A phenylalanine on a loop, with a tyrosine beside it, was the landmark of this site on a DUF86 domain-containing protein from Actinomycetes. From that loop the site ran across a largely hydrophobic helical surface with acidic residues at its edges. The binder, a 78-residue minibinder, met it with its first and third helices.

Target sequence: MTRNDTQRFQDILRAIEKCGRYLERTSIANDAELTEIIEDAIERNLQIIGEAASRLSPTVTEAHPEIPWAAIKGFRNIMVHEYFGVDIRIIQDVVENYLPQLKQAISDCSILKQ

Starting binder sequence: QSVKERGKNLSKQFARFLRDVRNKAKEYLGEIAKDPKYADKVKDLLDRLLEAINNEDVEKFEEVLSEAGDFIKEVEAQ

This is the structural model for those sequences.
């Protein structure tokens, strides 16, 4: 695993953690503008996850074929779509149910301790 | 859980994400399909999105989604 691949794993892990923290903030937000800002921040971090995954070397992705790398990359491409942006219920489901499993899978691939 | 079981769960949850995105597209495109001249194109786009989900073909899903967005731009420019 190269130094750049290690950095990309760290980027993914940090973005996952940010998504979780930001989602908790939506439960205490008390106006629509603040809620929209938080949702945009979550969407940005979902895009970061996909972009970092897309930059992983083939050496890493071929060594871990059980991880659905194409799906992870898809977050970035789908999140940038002008008309079909995800709503809060879709975002909440991804952050609560998908990202913790992804975090564990990425952590199991890395030799670096968090 | 095993590494293989975790990969299967991630794939199932991603398929659910894609299905939710398609449902959003269906809402938007459904309004356009109220005009009969667009109904066949909307049906084609939605069927191809669903086919991509069923085939686990994320790249094809992204391609059809982009085509759907281009179609909306074309309709709205008229």
């Amino acid at each position: 695993m190269t130094r750049n691949d290690t950095q990309r794993f760290q980027d993914i892990l940090r973005a996952i953690e940010k998504c979780g923290r930001y989602l908790e903030r939506t439960s205490i937000a008390n106006d629509a503008e603040l809620t929209e800002i938080i949702e945009d921040a979550i969407e940005r971090n979902l895009q970061i996850i996909g972009e970092a995954a897309s930059r992983l070397s083939p050496t890493v992705t071929e060594a871990h074929p059980e991880i659905p790398w194409a799906a992870i990359k898809g977050f970035r491409n789908i999140m940038v779509h002008e008309y079909f942006g995800v709503d809060i219920r879709i975002i909440q489901d991804v952050v609560e149910n998908y990202l913790p499993q992804l975090k564990q899978a990425i952590s199991d691939c890395s030799i670096l301790k968090q | 859980q095993s590494v293989k079981e975790r990969g299967k769960n991630l794939s199932k949850q991603f398929a659910r994400f894609l299905r939710d995105v398609r449902n959003k597209a269906k809402e938007y495109l459904g309004e356009i399909a109220k005009d009969p001249k667009y109904a066949d194109k909307v049906k084609d786009l939605l069927d191809r999105l669903l086919e991509a989900i069923n085939n686990e073909d994320v790249e094809k899903f992204e391609e059809v989604l982009s085509e759907a967005g281009d179609f909306i731009k074309e309709v709205e420019a008229q």

All structures and outcomes described here were predicted by computation, and none was measured in an experiment. Each step mutated the running best, initially the starting binder, and was compared with it.

The first step put leucine in place of Phe14 and serine in place of Leu18, both on the binder's first helix. Phe14 had rested against the target's Ala71, Phe75 and Tyr98, while Leu18 only grazed its Ile78. By the score the variant was far inferior, and it was dropped. No reliable complex was predicted. Loss of the aromatic ring may have left a gap, or serine may have weakened the binder's core; the pair did not separate these possibilities.

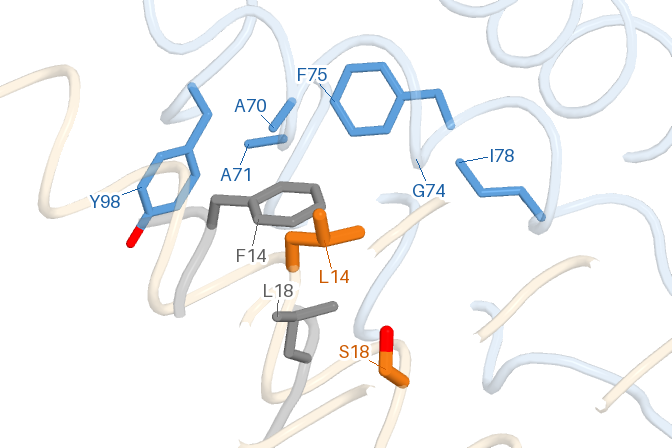
Leucine in place of Phe14 and serine in place of Leu18, with old side chains gray, new ones orange, and target residues, including Ala71, Phe75, Ile78 and Tyr98, blue. Throughout, dashed lines are the polar contacts of just the one model drawn; a bond that most other predictions lack is treated as absent in the text.

Next came asparagine in place of Arg16 and valine in place of Leu18. The arginine had formed a salt bridge with target Asp93, and the leucine lay at the fringe of target Ile78. This pair was inferior by the score, and its placement on the target was uncertain. Asparagine carries no charge, and both new residues suit a helix less well than the old ones, so either mutation could have contributed.

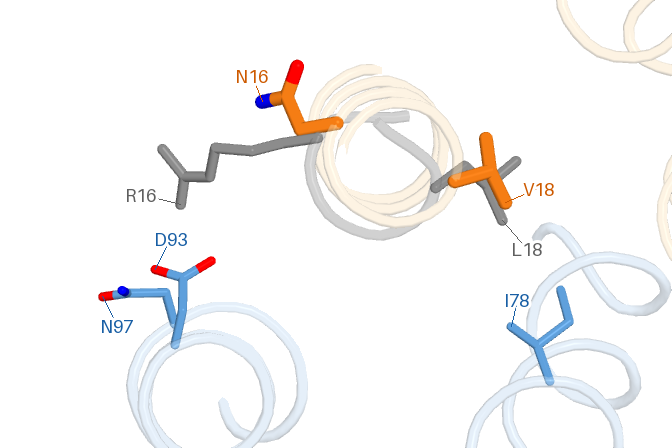
Asparagine in place of Arg16 and valine in place of Leu18, with target Ile78, Asp93 and Asn97.

On the binder's third helix, glutamine went in place of Glu62, which had leaned on target Asn77 and hydrogen-bonded to it. The score was about the same, so glutamate stayed. Glutamine kept the hydrogen bond and packed against target Ile78, suggesting that a negative charge was dispensable here.

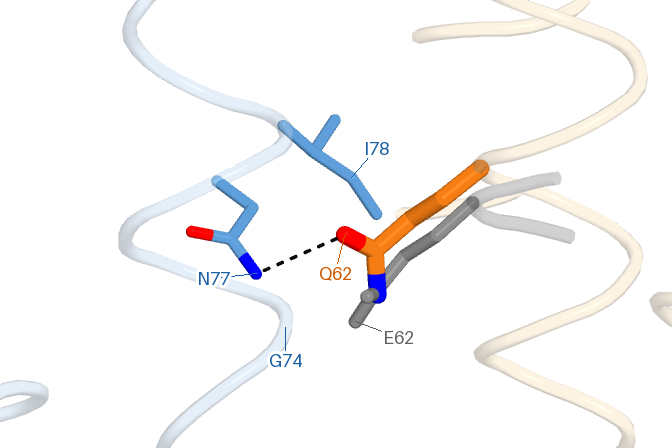
Glutamine in place of Glu62, beside target Gly74, Asn77 and Ile78.

Glutamine was then tried in place of Arg6, a first-helix residue that lay along the target's Gln104 and Ala105 and made a salt bridge with its Asp108. The variant came out roughly level by the score and was not kept. Glutamine still touched Ala105 and offered Asp108 a hydrogen bond, which apparently stood in well enough for the charge pair.

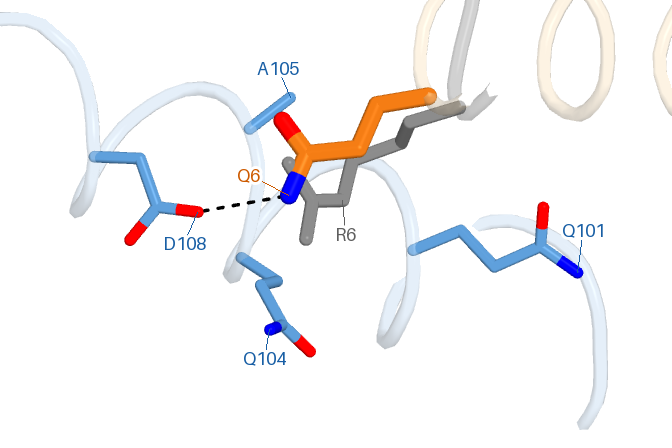
Glutamine in place of Arg6, with target Gln101, Gln104, Ala105 and Asp108.

The following step combined glycine in place of Asp20 with alanine in place of Ile72. On the first helix, Asp20 had touched target Ile90 while sitting near the like charge of target Asp93; on the third, Ile72 had met the target loop at Tyr83 and Phe84. The result was superior by the score and became the running best. Glycine scarcely reached Ile90, alanine still met both rings, and binder Leu29 joined the packing around Phe84. Relief of charge repulsion was a plausible cause, as was an easier fit against the loop, but neither mutation was tested alone.

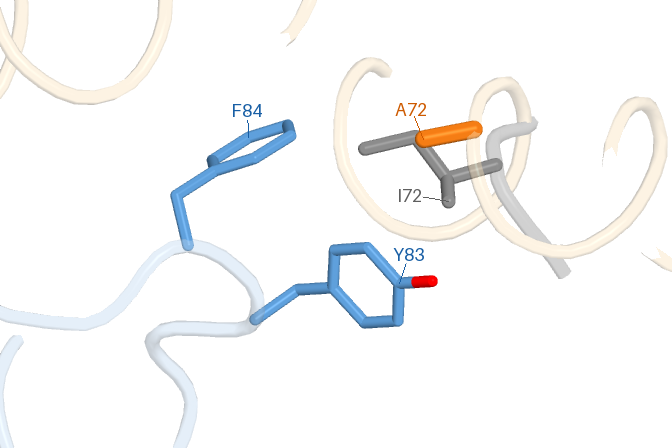
Alanine in place of Ile72, next to target Tyr83 and Phe84.

With both mutations carried forward, glutamate went in place of Leu10, which sat on the first helix among the target's Pro68, Tyr98, Gln101 and Leu102. It proved far inferior by the score. The prediction gave no dependable arrangement of the two chains. A carboxylate in this mostly nonpolar pocket would probably have had to shed water with little compensation.

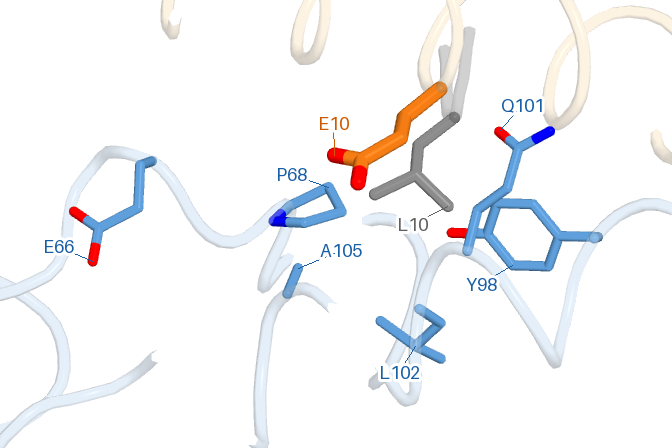
Glutamate in place of Leu10, with target residues including Pro68, Tyr98, Gln101 and Leu102.

Arginine was put in place of Phe14, whose ring lay against target Ala71 and Phe75 in the running best. By the score this was greatly inferior, and no trustworthy contacts could be read. As a single mutation it showed that position 14 mattered in its own right, most likely because a flexible, charged side chain was a poor partner for that hydrophobic patch.

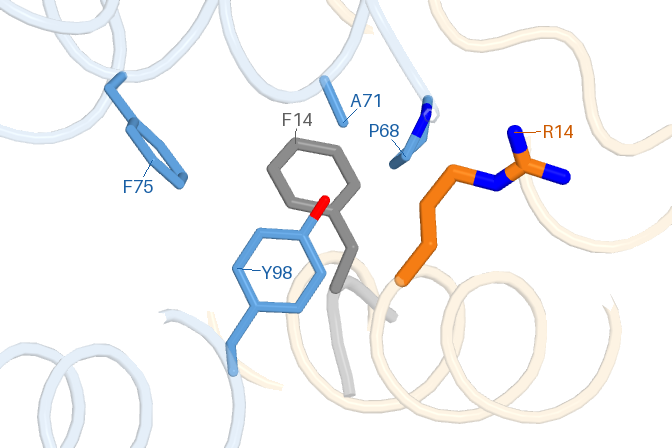
Arginine in place of Phe14, with target Pro68, Ala71, Phe75 and Tyr98.

Another step set aspartate in place of Leu10, the occupant of the pocket formed by target Pro68, Tyr98, Gln101 and Leu102. The variant was far inferior to the running best by the score and could not be positioned with confidence. Aspartate presumably paid the same price as glutamate for burying a charge, while also filling less space and favoring a helix less.

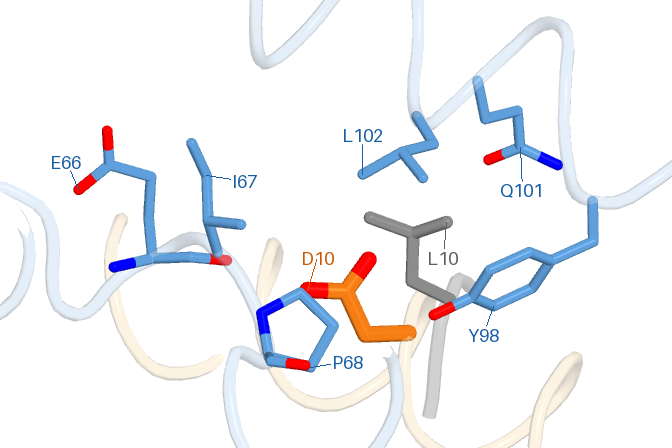
Aspartate in place of Leu10, laid onto the earlier design's pose, with target residues including Pro68, Tyr98, Gln101 and Leu102.

Tyrosine was also tried in place of Leu10, facing the same pocket. It was inferior by the score, though less severely than the acids. The ring retained leucine's partners and added a hydrogen bond to the backbone of target Leu102. However, binder Arg6 lost touch with target Ala105, and binder Gln13 lost its hydrogen bond to the backbone of target Tyr98. The pocket seemed to admit a larger side chain only at some cost to the fit nearby.

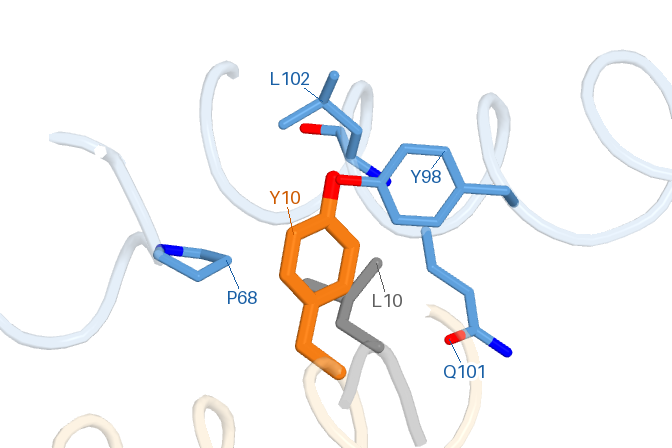
Tyrosine in place of Leu10, among target Pro68, Tyr98, Gln101 and Leu102.

Back on the third helix, leucine went in place of Glu62, the hydrogen-bond partner of target Asn77. The score marked this variant as inferior. Leucine lay against target Asn77 and Ile78 but could not make the hydrogen bond, and binder Phe61 lost its contact with Ile78. Since glutamine had kept both the bond and the score, the polar interaction was probably worth more than added hydrophobic surface.

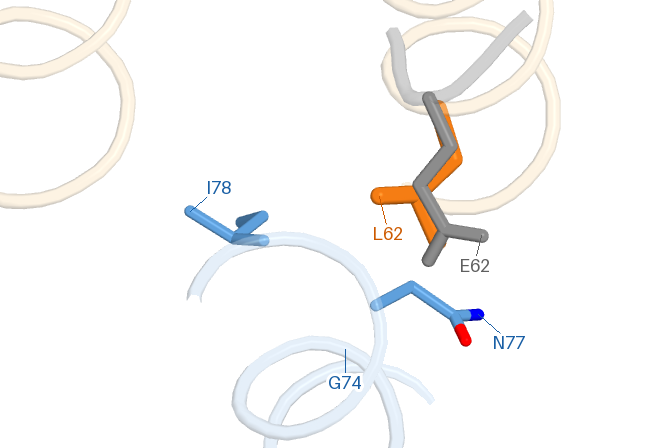
Leucine in place of Glu62, beside target Gly74, Asn77 and Ile78.

Serine in place of Leu10 was then paired with arginine in place of Glu62, changing both the residue in the pocket by target Tyr98 and the one bonded to target Asn77. Together they were far inferior by the score, with no convincing complex predicted. The earlier results at position 10 made the small, polar serine a likely culprit, although arginine's share remained unknown.

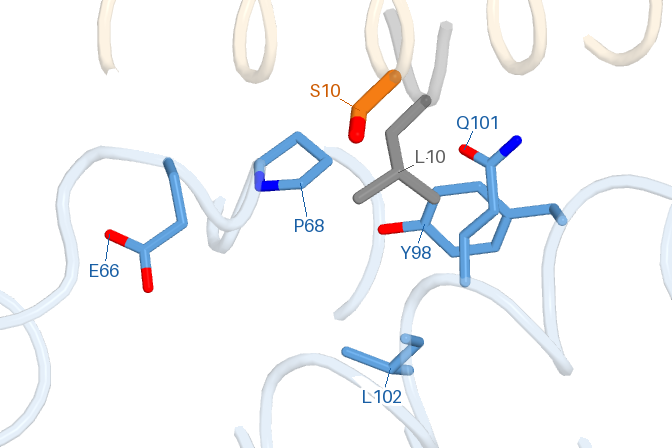
Serine in place of Leu10, with target Glu66, Pro68, Tyr98, Gln101 and Leu102.

The next step introduced tyrosine in place of Gly20 and phenylalanine in place of Leu65. The glycine had hardly met target Ile90, and the leucine, on the third helix, had rested on target Glu82 and Phe84. This design was inferior by the score. Tyrosine covered Ile90, phenylalanine reached target Ile78, His81 and Phe84, and binder Lys24 gained a salt bridge with target Asp87. Lys24 also approached the like charge of target Arg89, and binder Gln13 lost its bond to the backbone of target Tyr98. The added bulk may have shifted the binder unfavorably despite the new contacts.

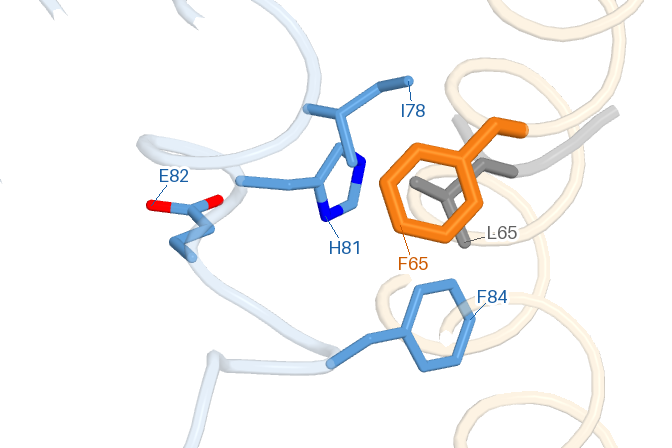
Phenylalanine in place of Leu65, with target Ile78, His81, Glu82 and Phe84.

Asparagine went in place of Gly69, a third-helix residue that just brushed target Tyr83 and Phe84. By the score little changed, and glycine was retained. Asparagine touched target His81 and hydrogen-bonded to the target backbone at Glu82 and Tyr83. Those bonds may merely have replaced ones the loop could make with water.

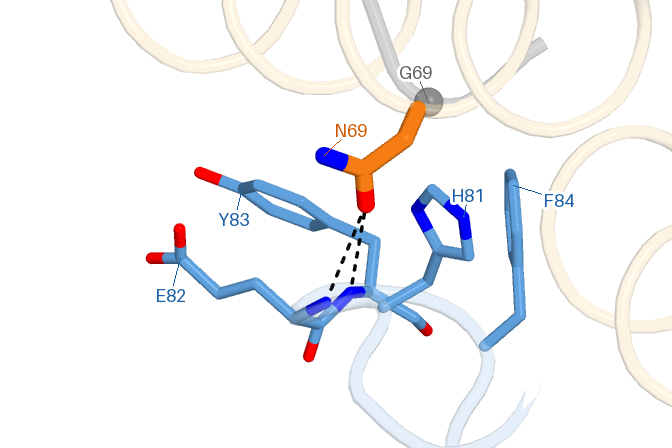
Asparagine in place of Gly69, alongside target His81, Glu82, Tyr83 and Phe84.

Near the start of the first helix, lysine was put in place of Val3, which had touched target Glu66. Superior by the score, this variant became the running best. Lysine lay against the same glutamate, while binder Gln13 lost its bond to the backbone of target Tyr98. A positive charge near an acid, or lysine's greater preference for helices, could have helped, but no salt bridge appeared and the contacts alone did not explain the gain.

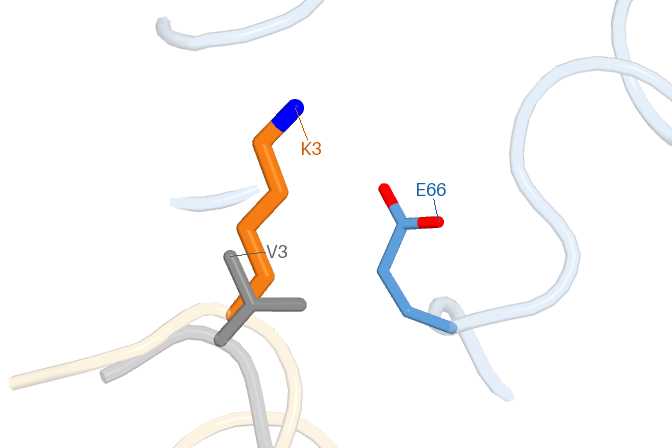
Lysine in place of Val3, next to target Glu66.

On that background, glutamate went in place of Lys8, a first-helix residue with no consistent target contact. The two designs were about equal by the score, and lysine stayed. Glutamate found no lasting partner on the target either, which probably explained why reversing the charge mattered so little.

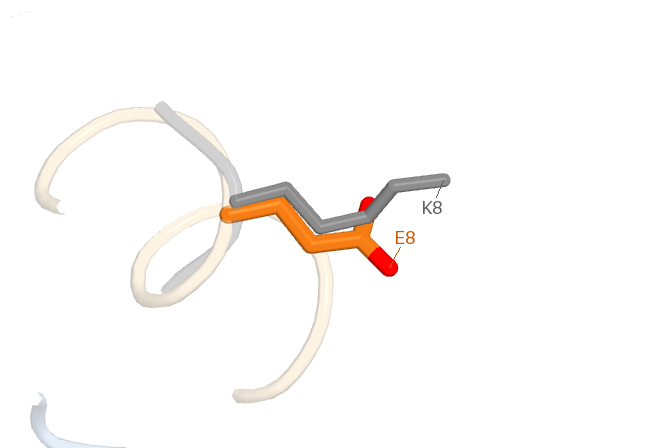
Glutamate in place of Lys8, with no target residue near enough to be drawn.

Two third-helix mutations followed: isoleucine in place of Phe61, which had pressed on target Ile78, and serine in place of Ala72, which had met target Tyr83 and Phe84. The combination was inferior by the score, and by a wide margin. Isoleucine still reached Ile78, but serine kept only Tyr83, and binder Glu76 lost its hydrogen bond to that tyrosine. A hydroxyl may have suited the aromatic loop poorly, or removing the ring at position 61 may have disturbed the helix bundle; their effects could not be told apart.

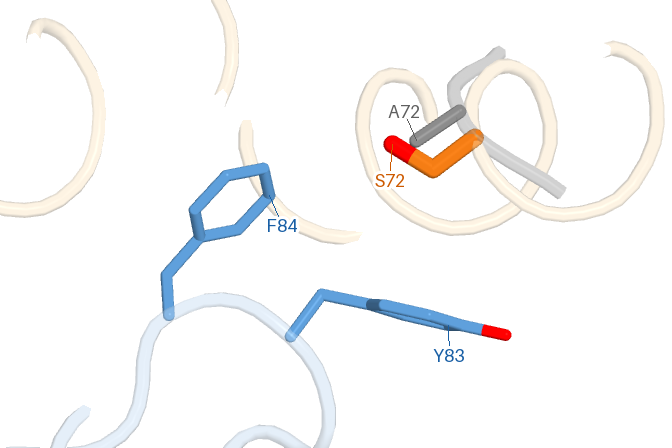
Serine in place of Ala72, next to target Tyr83 and Phe84.

Methionine was tried in place of Leu18, the first-helix residue that skimmed target Ile78. It was superior by the score and was carried forward. Methionine itself touched Ile78 just as lightly, but binder Phe14 now reached that residue, and binder Val58 settled against target Ala70 and Ala71. The benefit therefore looked indirect, perhaps because a long, flexible hydrophobic side chain let its neighbors adjust. Serine and valine lacked that reach, though they had been tested only alongside other mutations.

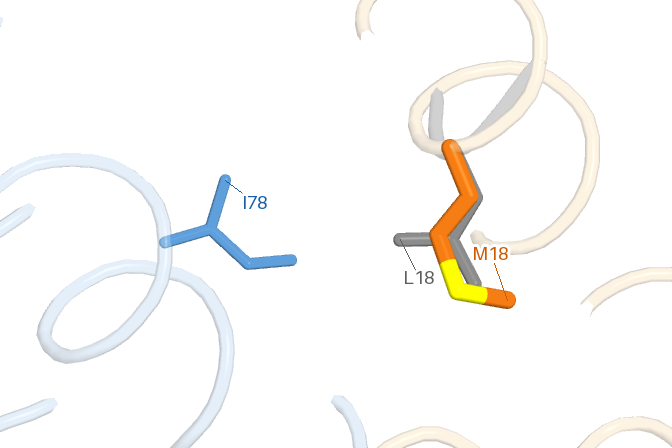
Methionine in place of Leu18, near target Ile78.

Lysine then went in place of Arg16, the first-helix residue salt-bridged to target Asp93. The score was essentially unchanged, so arginine remained. Lysine lay against Asp93 and preserved the salt bridge, suggesting that either positive side chain could serve.

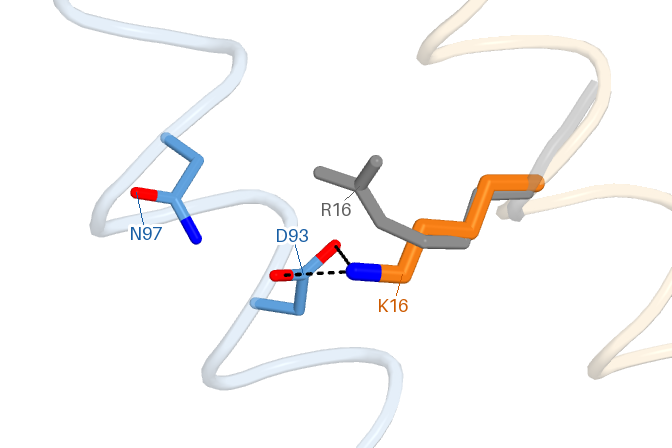
Lysine in place of Arg16, with target Asp93 and Asn97.

The best design overall carried lysine in place of Val3, methionine in place of Leu18, glycine in place of Asp20 and alanine in place of Ile72. It was far superior to the start by the score, and its interface was predicted with confidence.

Final binder sequence: QSKKERGKNLSKQFARFMRGVRNKAKEYLGEIAKDPKYADKVKDLLDRLLEAINNEDVEKFEEVLSEAGDFAKEVEAQ

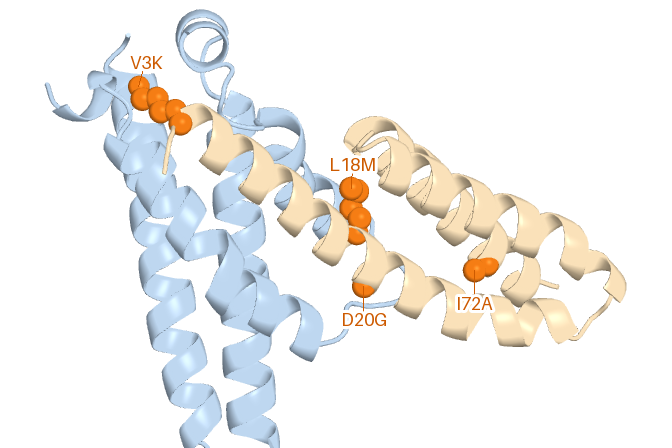
The whole final complex, with the target pale blue, the binder pale orange and the side chains that differ from the start as orange spheres.

The predictions favored a hydrophobic stripe along the binder's first helix: leucine at position 10, in the pocket by target Pro68 and Tyr98, and phenylalanine at 14, against target Ala71 and Phe75. Binder Phe17 continued the stripe over target Phe75, Ile78, Met79, Ile90 and Val94, although it was never varied. Methionine was preferred to leucine at 18. The target's Tyr83 and Phe84 formed a second center of packing, surrounded by binder residues including Ala25, Tyr28, Leu29, Leu65, Ala68 and Ala72. Small residues at 20 and 72 were favored as a pair.

Around these patches, the predictions preferred lysine to valine at position 3 and accepted arginine or glutamine at 6, either positive residue at 16, and glutamate or glutamine at 62 to hydrogen-bond with target Asn77. They most clearly disfavored an acid at 10 or arginine at 14, and more mildly tyrosine at 10 or leucine at 62. On the evidence of paired mutations, they also argued against aromatic bulk at both 20 and 65, and strongly against isoleucine at 61 combined with serine at 72.